Designing a minibinder against an Asp23/Gls24 family protein

The site on this target, an Asp23/Gls24 family envelope stress response protein from a Chloroflexota bacterium, poses a mixed chemical problem. Aromatic side chains on its helices lie among arginines and amides, with acidic loops nearby, so a binder has to cover greasy surface while finding partners for the polar groups it buries. All structures and outcomes here are computed, and nothing has been measured.

Target sequence: MKDDTIHTQDTQTRATTDAYLTLTHRAVANFIVHVLRQHPAVLAIGQPATPITADDAWQAIQLPSITDVTVLVTMGAEVDLTAQRQLLQAELTQRLGNWLERPVAIIIHVTAVAPVV

The 92-residue starting binder: SEENRRLYAALREETRRLAAERGYELVEEEEYEEEGEAIYQEVMFNFRSASGKNLPIFIFYSSSYGEPEFASAESNRRFIESVIRRAREALQ

The binder meets the target mainly through its strands and loops. Each round mutates the running best and is compared with it, and mutations carry forward only when the variant comes out ahead. Residues belong to the binder unless marked as the target's.

Round 1 makes I80V, which comes out about level in the prediction. On the second helix, valine rests against target L21 just as isoleucine does, suggesting that this contact can spare a methyl group. I80 stays.

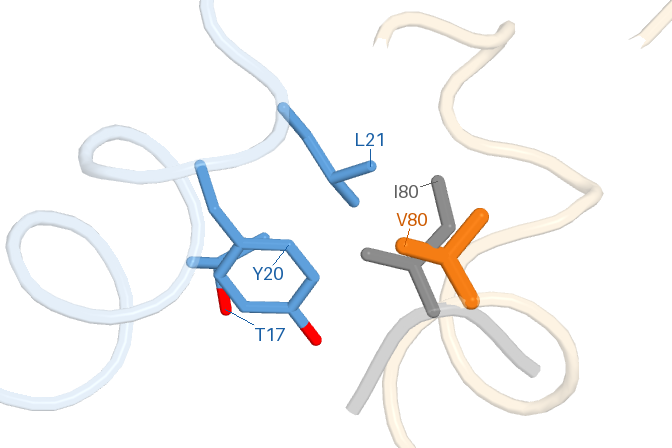
I80V near target T17, Y20 and L21, with the old side chain gray, the new one orange and the target's residues blue. In every panel, a dashed line is a polar contact in that particular model; the text goes by what most predictions agree on, which may be fewer bonds.

Round 2 pairs Y8M with Y32E and comes out far behind in the prediction, with no reliable binding arrangement. Y8, on the first helix, has no steady target contact, while Y32, on the first strand, lies against target R37. Losing that ring is a plausible cause, though the two mutations are not separated.

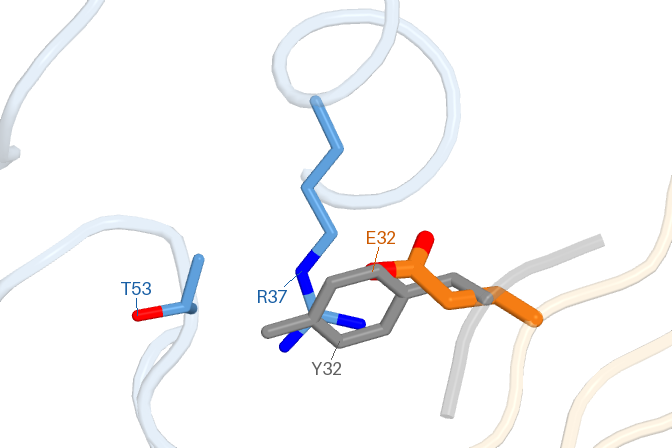
Y32E with target R37 and T53.

Round 3 combines E28K and M44Y, and the variant is expected to be a much stronger binder. On the second strand, tyrosine keeps methionine's packing against target F31 and H34 and extends it to target R95. N54 also gains a hydrogen bond to target N98. On the first strand, E28 has no steady contact, and its replacement puts a positive charge close to target R95, which is normally unfavorable. A ring that suits the aromatic patch is the likelier explanation, but neither mutation is tested alone. Both enter the running best.

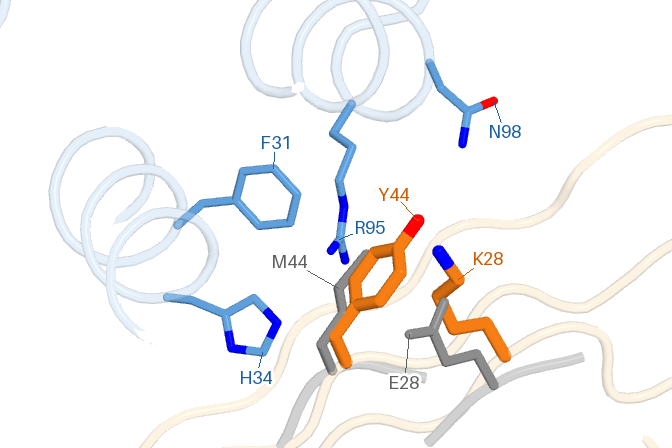
M44Y and E28K with target F31, H34, R95 and N98.

Round 4 tries Y32L, which falls far behind in the prediction. Tyrosine packs against target R37, whereas the leucine variant cannot be placed on the target with confidence. In this setting, a flat ring may support the arginine better than a branched chain does.

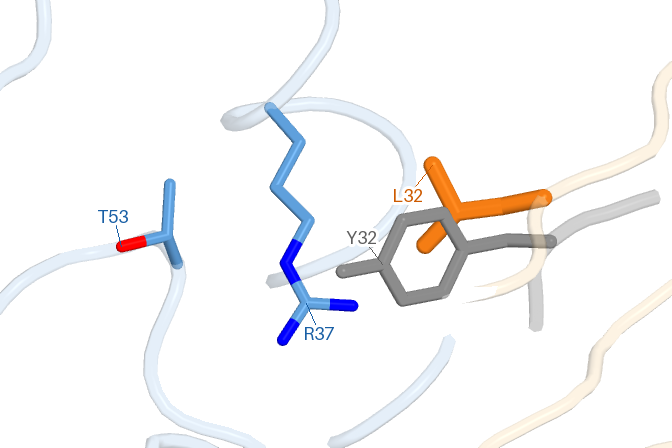
Y32L with target R37 and T53.

In round 5, P56R on the third strand is expected to give a stronger binder. Arginine preserves proline's packing against target N98 and W99 and adds a hydrogen bond to the backbone of target N98. Its long stem and polar tip probably let it do both jobs. Elsewhere, Y65 gains a hydrogen bond to the backbone of target D55, while Y44 loses touch with target R95 and N54 gives up its bond to target N98. R56 is carried forward.

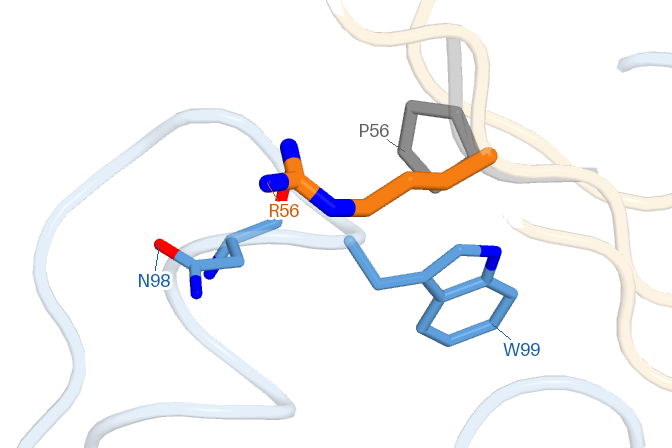
P56R with target N98 and W99.

Round 6 brings together K28E, Y44E, R56H and I80V, and comes out far behind in the prediction. E28 removes the like-charge pairing, and V80 still touches target L21. E44 keeps the packing at its position, hydrogen-bonds to target H34 and forms a salt bridge with target R95, but E30 loses its own contacts with those same residues. H56 packs without arginine's backbone bond. The neighboring glutamates may be competing, so that the new salt bridge merely displaces an old one.

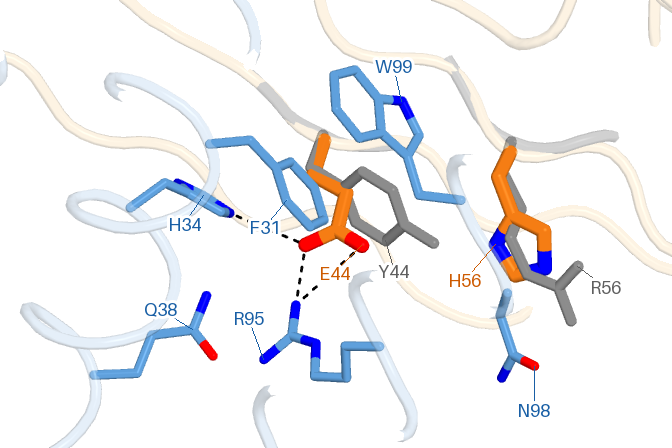
Y44E and R56H with target F31, H34, R95, N98 and W99.

Round 7 makes E34D, Y44W, F58L and R88K, for what is expected to be a much weaker binder with no dependable placement. In the running best, E34 only grazes target T53, and R88 hydrogen-bonds to target Y20. Y44 and the third strand's F58 share target F31 and H34, with F58 also reaching target N30 and W99. Enlarging one ring while removing the other may spoil this central fit.

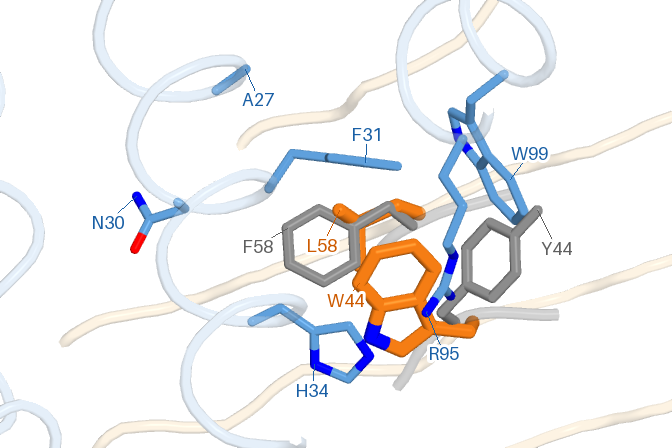
Y44W and F58L with target N30, F31, H34 and W99.

Round 8 tests A38R, and the prediction is essentially unchanged. Arginine might be expected to pair with target D55, but at this loop position it only brushes that residue, as alanine does. A38 stays.

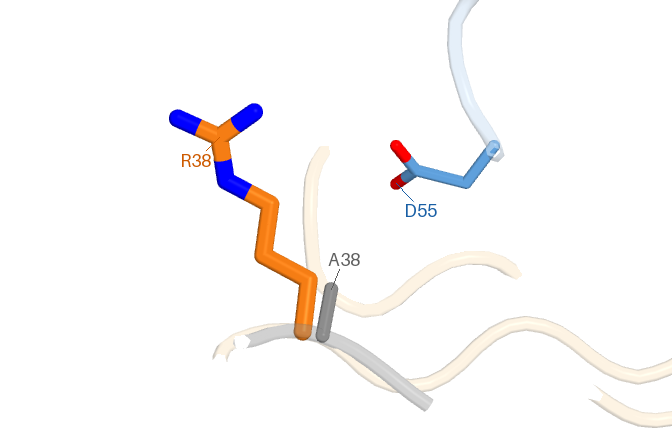
A38R with target D55.

With E30R, F60M, A73S and N76Q, round 9 lands far behind in the prediction and yields no trustworthy complex. E30, on the first strand, hydrogen-bonds to target H34 and Q38 and pairs with target R95, so reversing its charge is an obvious suspect. The other mutations could contribute, since F60 packs on target R26 and A27, A73 sits against target L100 and E101, and N76 skims target E101.

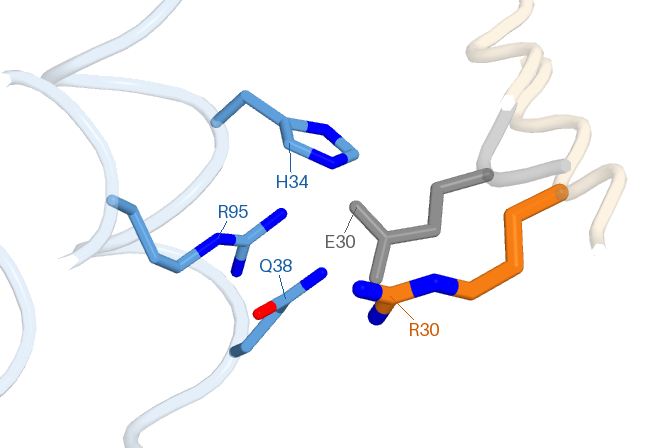
E30R with target H34, Q38 and R95.

Round 10 joins Y32L to A38R and is expected to produce a weaker binder. Leucine still contacts target R37 but cannot make the hydrogen bond that Y32 now forms with the backbone of target T53. R38 again has little contact with target D55. Since A38R alone is neutral, the loss probably comes from position 32.

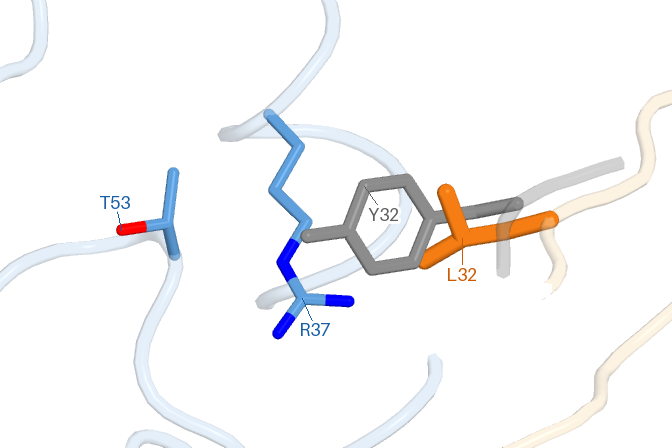
Y32L with target R37 and T53.

Round 11, F58W with R77S, comes out far behind in the prediction, and its position on the target is uncertain. Tryptophan may be too bulky for the space F58 fills among target N30, F31, H34 and W99. Serine, however, is also too short to replace R77, which reaches from the second helix to pair with target D18 and pack on target L21.

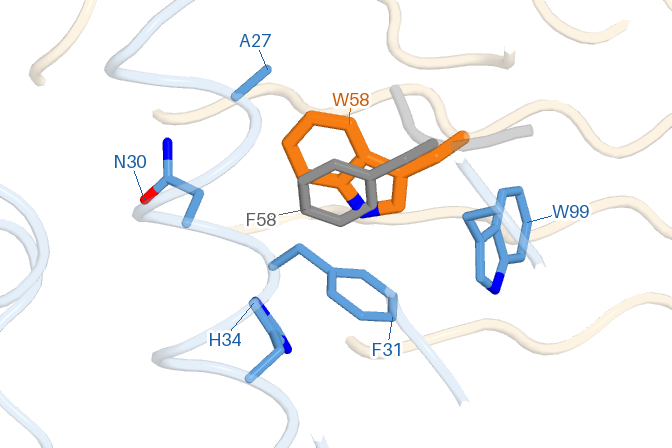
F58W with target N30, F31, H34 and W99.

Round 12 changes the loops with S64K, E67F, S75Y and N76H, and the result is expected to be a far weaker binder. No convincing complex emerges. S64 and N76 lightly touch target D55 and E101, respectively, while E67 hydrogen-bonds to target Y20 and S75 to target E101. Large rings in place of these polar side chains could cost those bonds or crowd the interface.

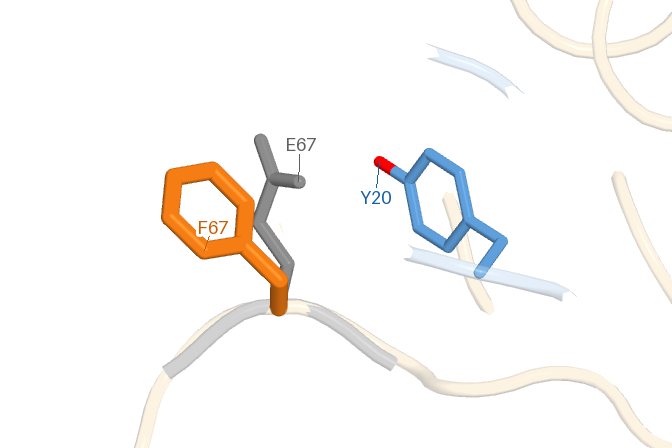
E67F, overlaid on the earlier design's pose, with target Y20.

Round 13 applies Y32L alone to the running best from round 5, and it comes out behind in the prediction. Packing against target R37 survives, but the hydrogen bond to the backbone of target T53 goes with the tyrosine hydroxyl. This supports the reading of round 10.

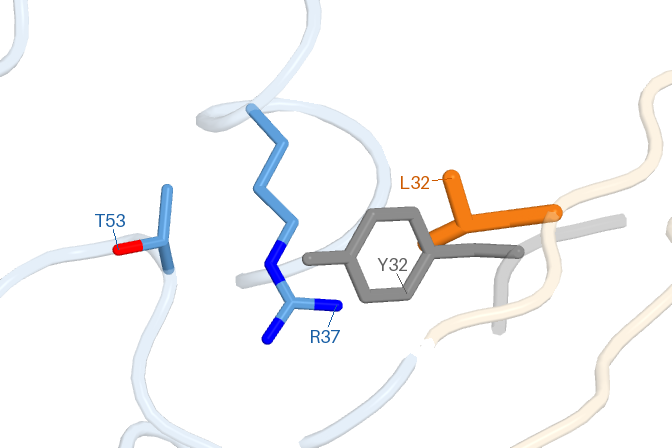
Y32L with target R37 and T53.

Round 14 combines Y32L, A38R, F60H and R77E, and comes out ahead in the prediction. L32 lacks the bond to target T53 but now packs on target H34 as well as R37. R38 forms salt bridges with target D55 and D56, where alanine scarcely makes contact. On the third strand, H60 lies against target N30 in place of target R26 and A27. E77 gives up arginine's contacts with target D18 and L21 and just grazes target A15.

Nearby, Y40 trades its hydrogen bond to target N30 for one to target R37, and S62 bonds to target D55. Y65 loses its bond to that residue's backbone, and E30 no longer packs on target H34. Because Y32L and A38R together fall behind in round 10, F60H, R77E or both seem to shift the interface so that the pair can fit. All four mutations enter the running best.

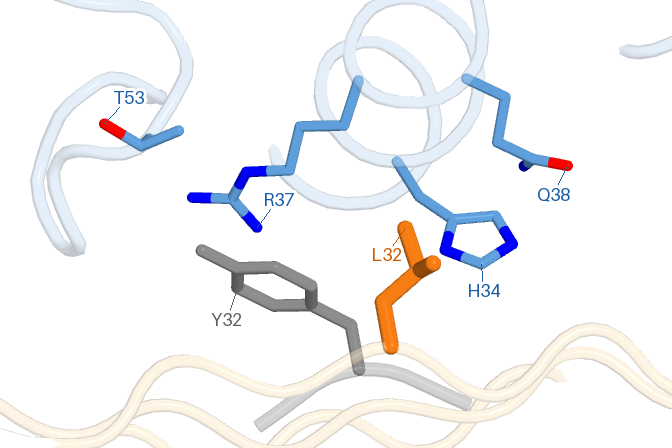
Y32L with target H34, R37, Q38 and T53.

Round 15 makes R56Y and S64N, giving what is expected to be a weaker binder. N64 retains serine's hydrogen bond to target D55. Y56 packs on target N98 and W99 but lacks arginine's backbone bond, which may account for the decline. Elsewhere, Y44 regains target R95, Y65 switches its hydrogen bond from target N30 to target W58, and A73 loses contact with target L100.

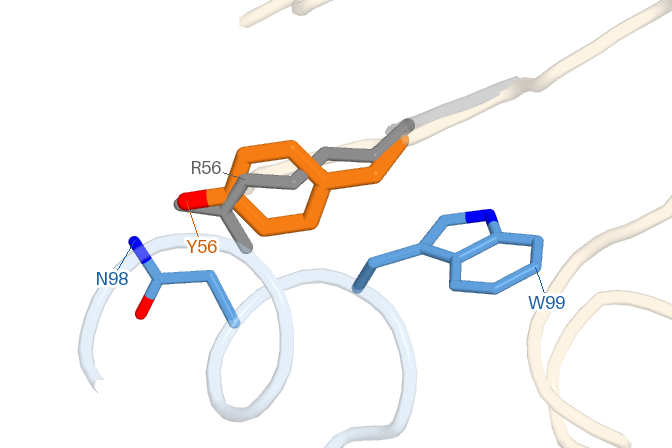
R56Y with target N98 and W99.

In round 16, A73I comes out far behind in the prediction, leaving no well-defined complex. The loop alanine fits against target L100 and E101, and there is probably too little room there for a larger, branched side chain.

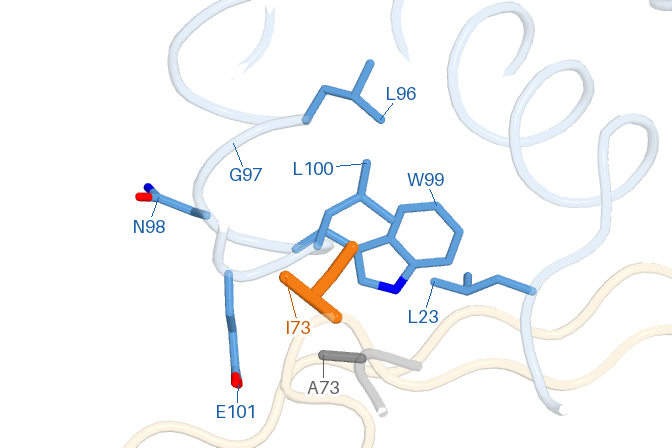
A73I, overlaid on the earlier design's pose, with target W99, L100 and E101.

Round 17 introduces R56K, S64A, E67D and E74D, and the variant is expected to be a much weaker binder, with no reliable placement. E67 and E74 make only glancing contact with target R26 and R102, respectively. Alanine cannot supply S64's hydrogen bond to target D55, and lysine may not reproduce R56's bond to the backbone of target N98, though no single cause is isolated.

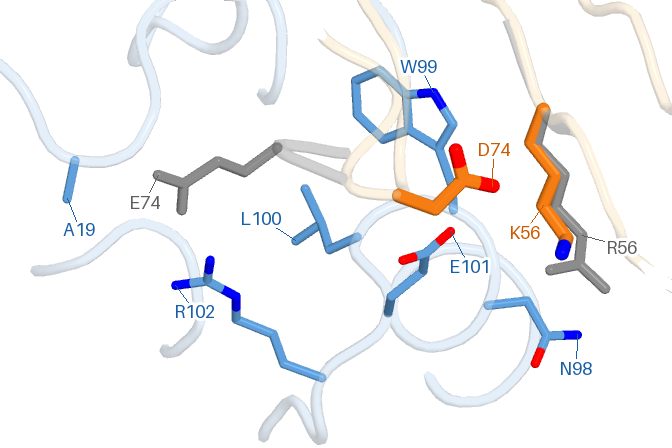
R56K and E74D, overlaid on the earlier design's pose, with target N98, W99 and R102.

Round 18 makes Y44L, R56Y, Y65R and A73S, and finishes far behind in the prediction. L44 still covers target F31 and H34, while Y56 again packs without the backbone bond. R65 loses tyrosine's hydrogen bond to target N30 and sets a positive charge beside target R26. S73 bonds to target E101 but leaves target L100, and H60 gains a bond to target N30. The new bonds apparently fail to offset the losses and the likely repulsion.

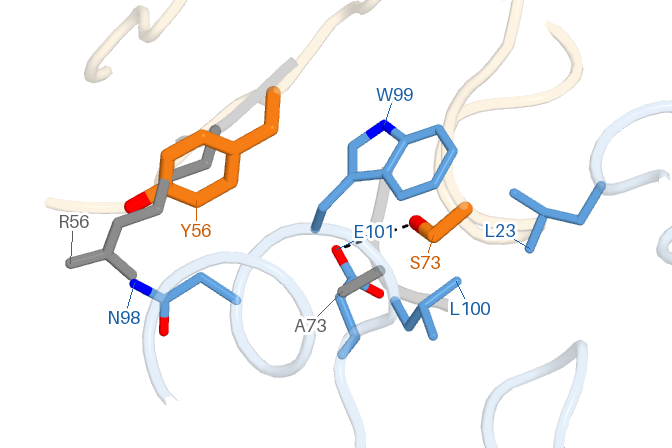
A73S and R56Y with target N98, W99, L100 and E101.

The overall best is the round 14 design, carrying E28K, Y32L, A38R, M44Y, P56R, F60H and R77E. Its interface is modelled with confidence, and it is expected to be a much stronger binder than the starting design.

Final sequence: SEENRRLYAALREETRRLAAERGYELVKEEELEEEGERIYQEVYFNFRSASGKNLRIFIHYSSSYGEPEFASAESNERFIESVIRRAREALQ

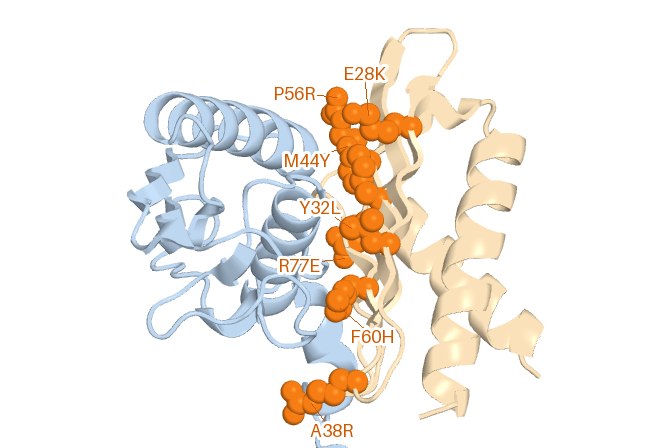
The whole final complex, with the target pale blue, the binder pale orange and side chains that differ from the start as orange spheres.

For this target, the predictions favor an aromatic center, with Y44 and F58 over target F31 and H34, surrounded by well-placed polar groups. Glutamates at 30, 42 and 69 pair with target R95, R37 and R26, respectively, and small polar residues at 62, 64 and 75 bond to target D55 or E101. Arginine suits position 56, where it both packs on target W99 and reaches the backbone of target N98. Alanine suits the apparently tight space at 73. Position 32 depends on its surroundings: tyrosine is favored over leucine except in the combination with R38, H60 and E77, where R38 also engages the target's acidic loop.

The predictions argue most directly against bulk at 73 and against removing the tyrosine at 32 on its own. Less certainly, because these mutations come in groups, they discourage resizing F58, placing an acid at 44 beside E30, and putting positive charge at 30 or 65, where it faces the target's arginines.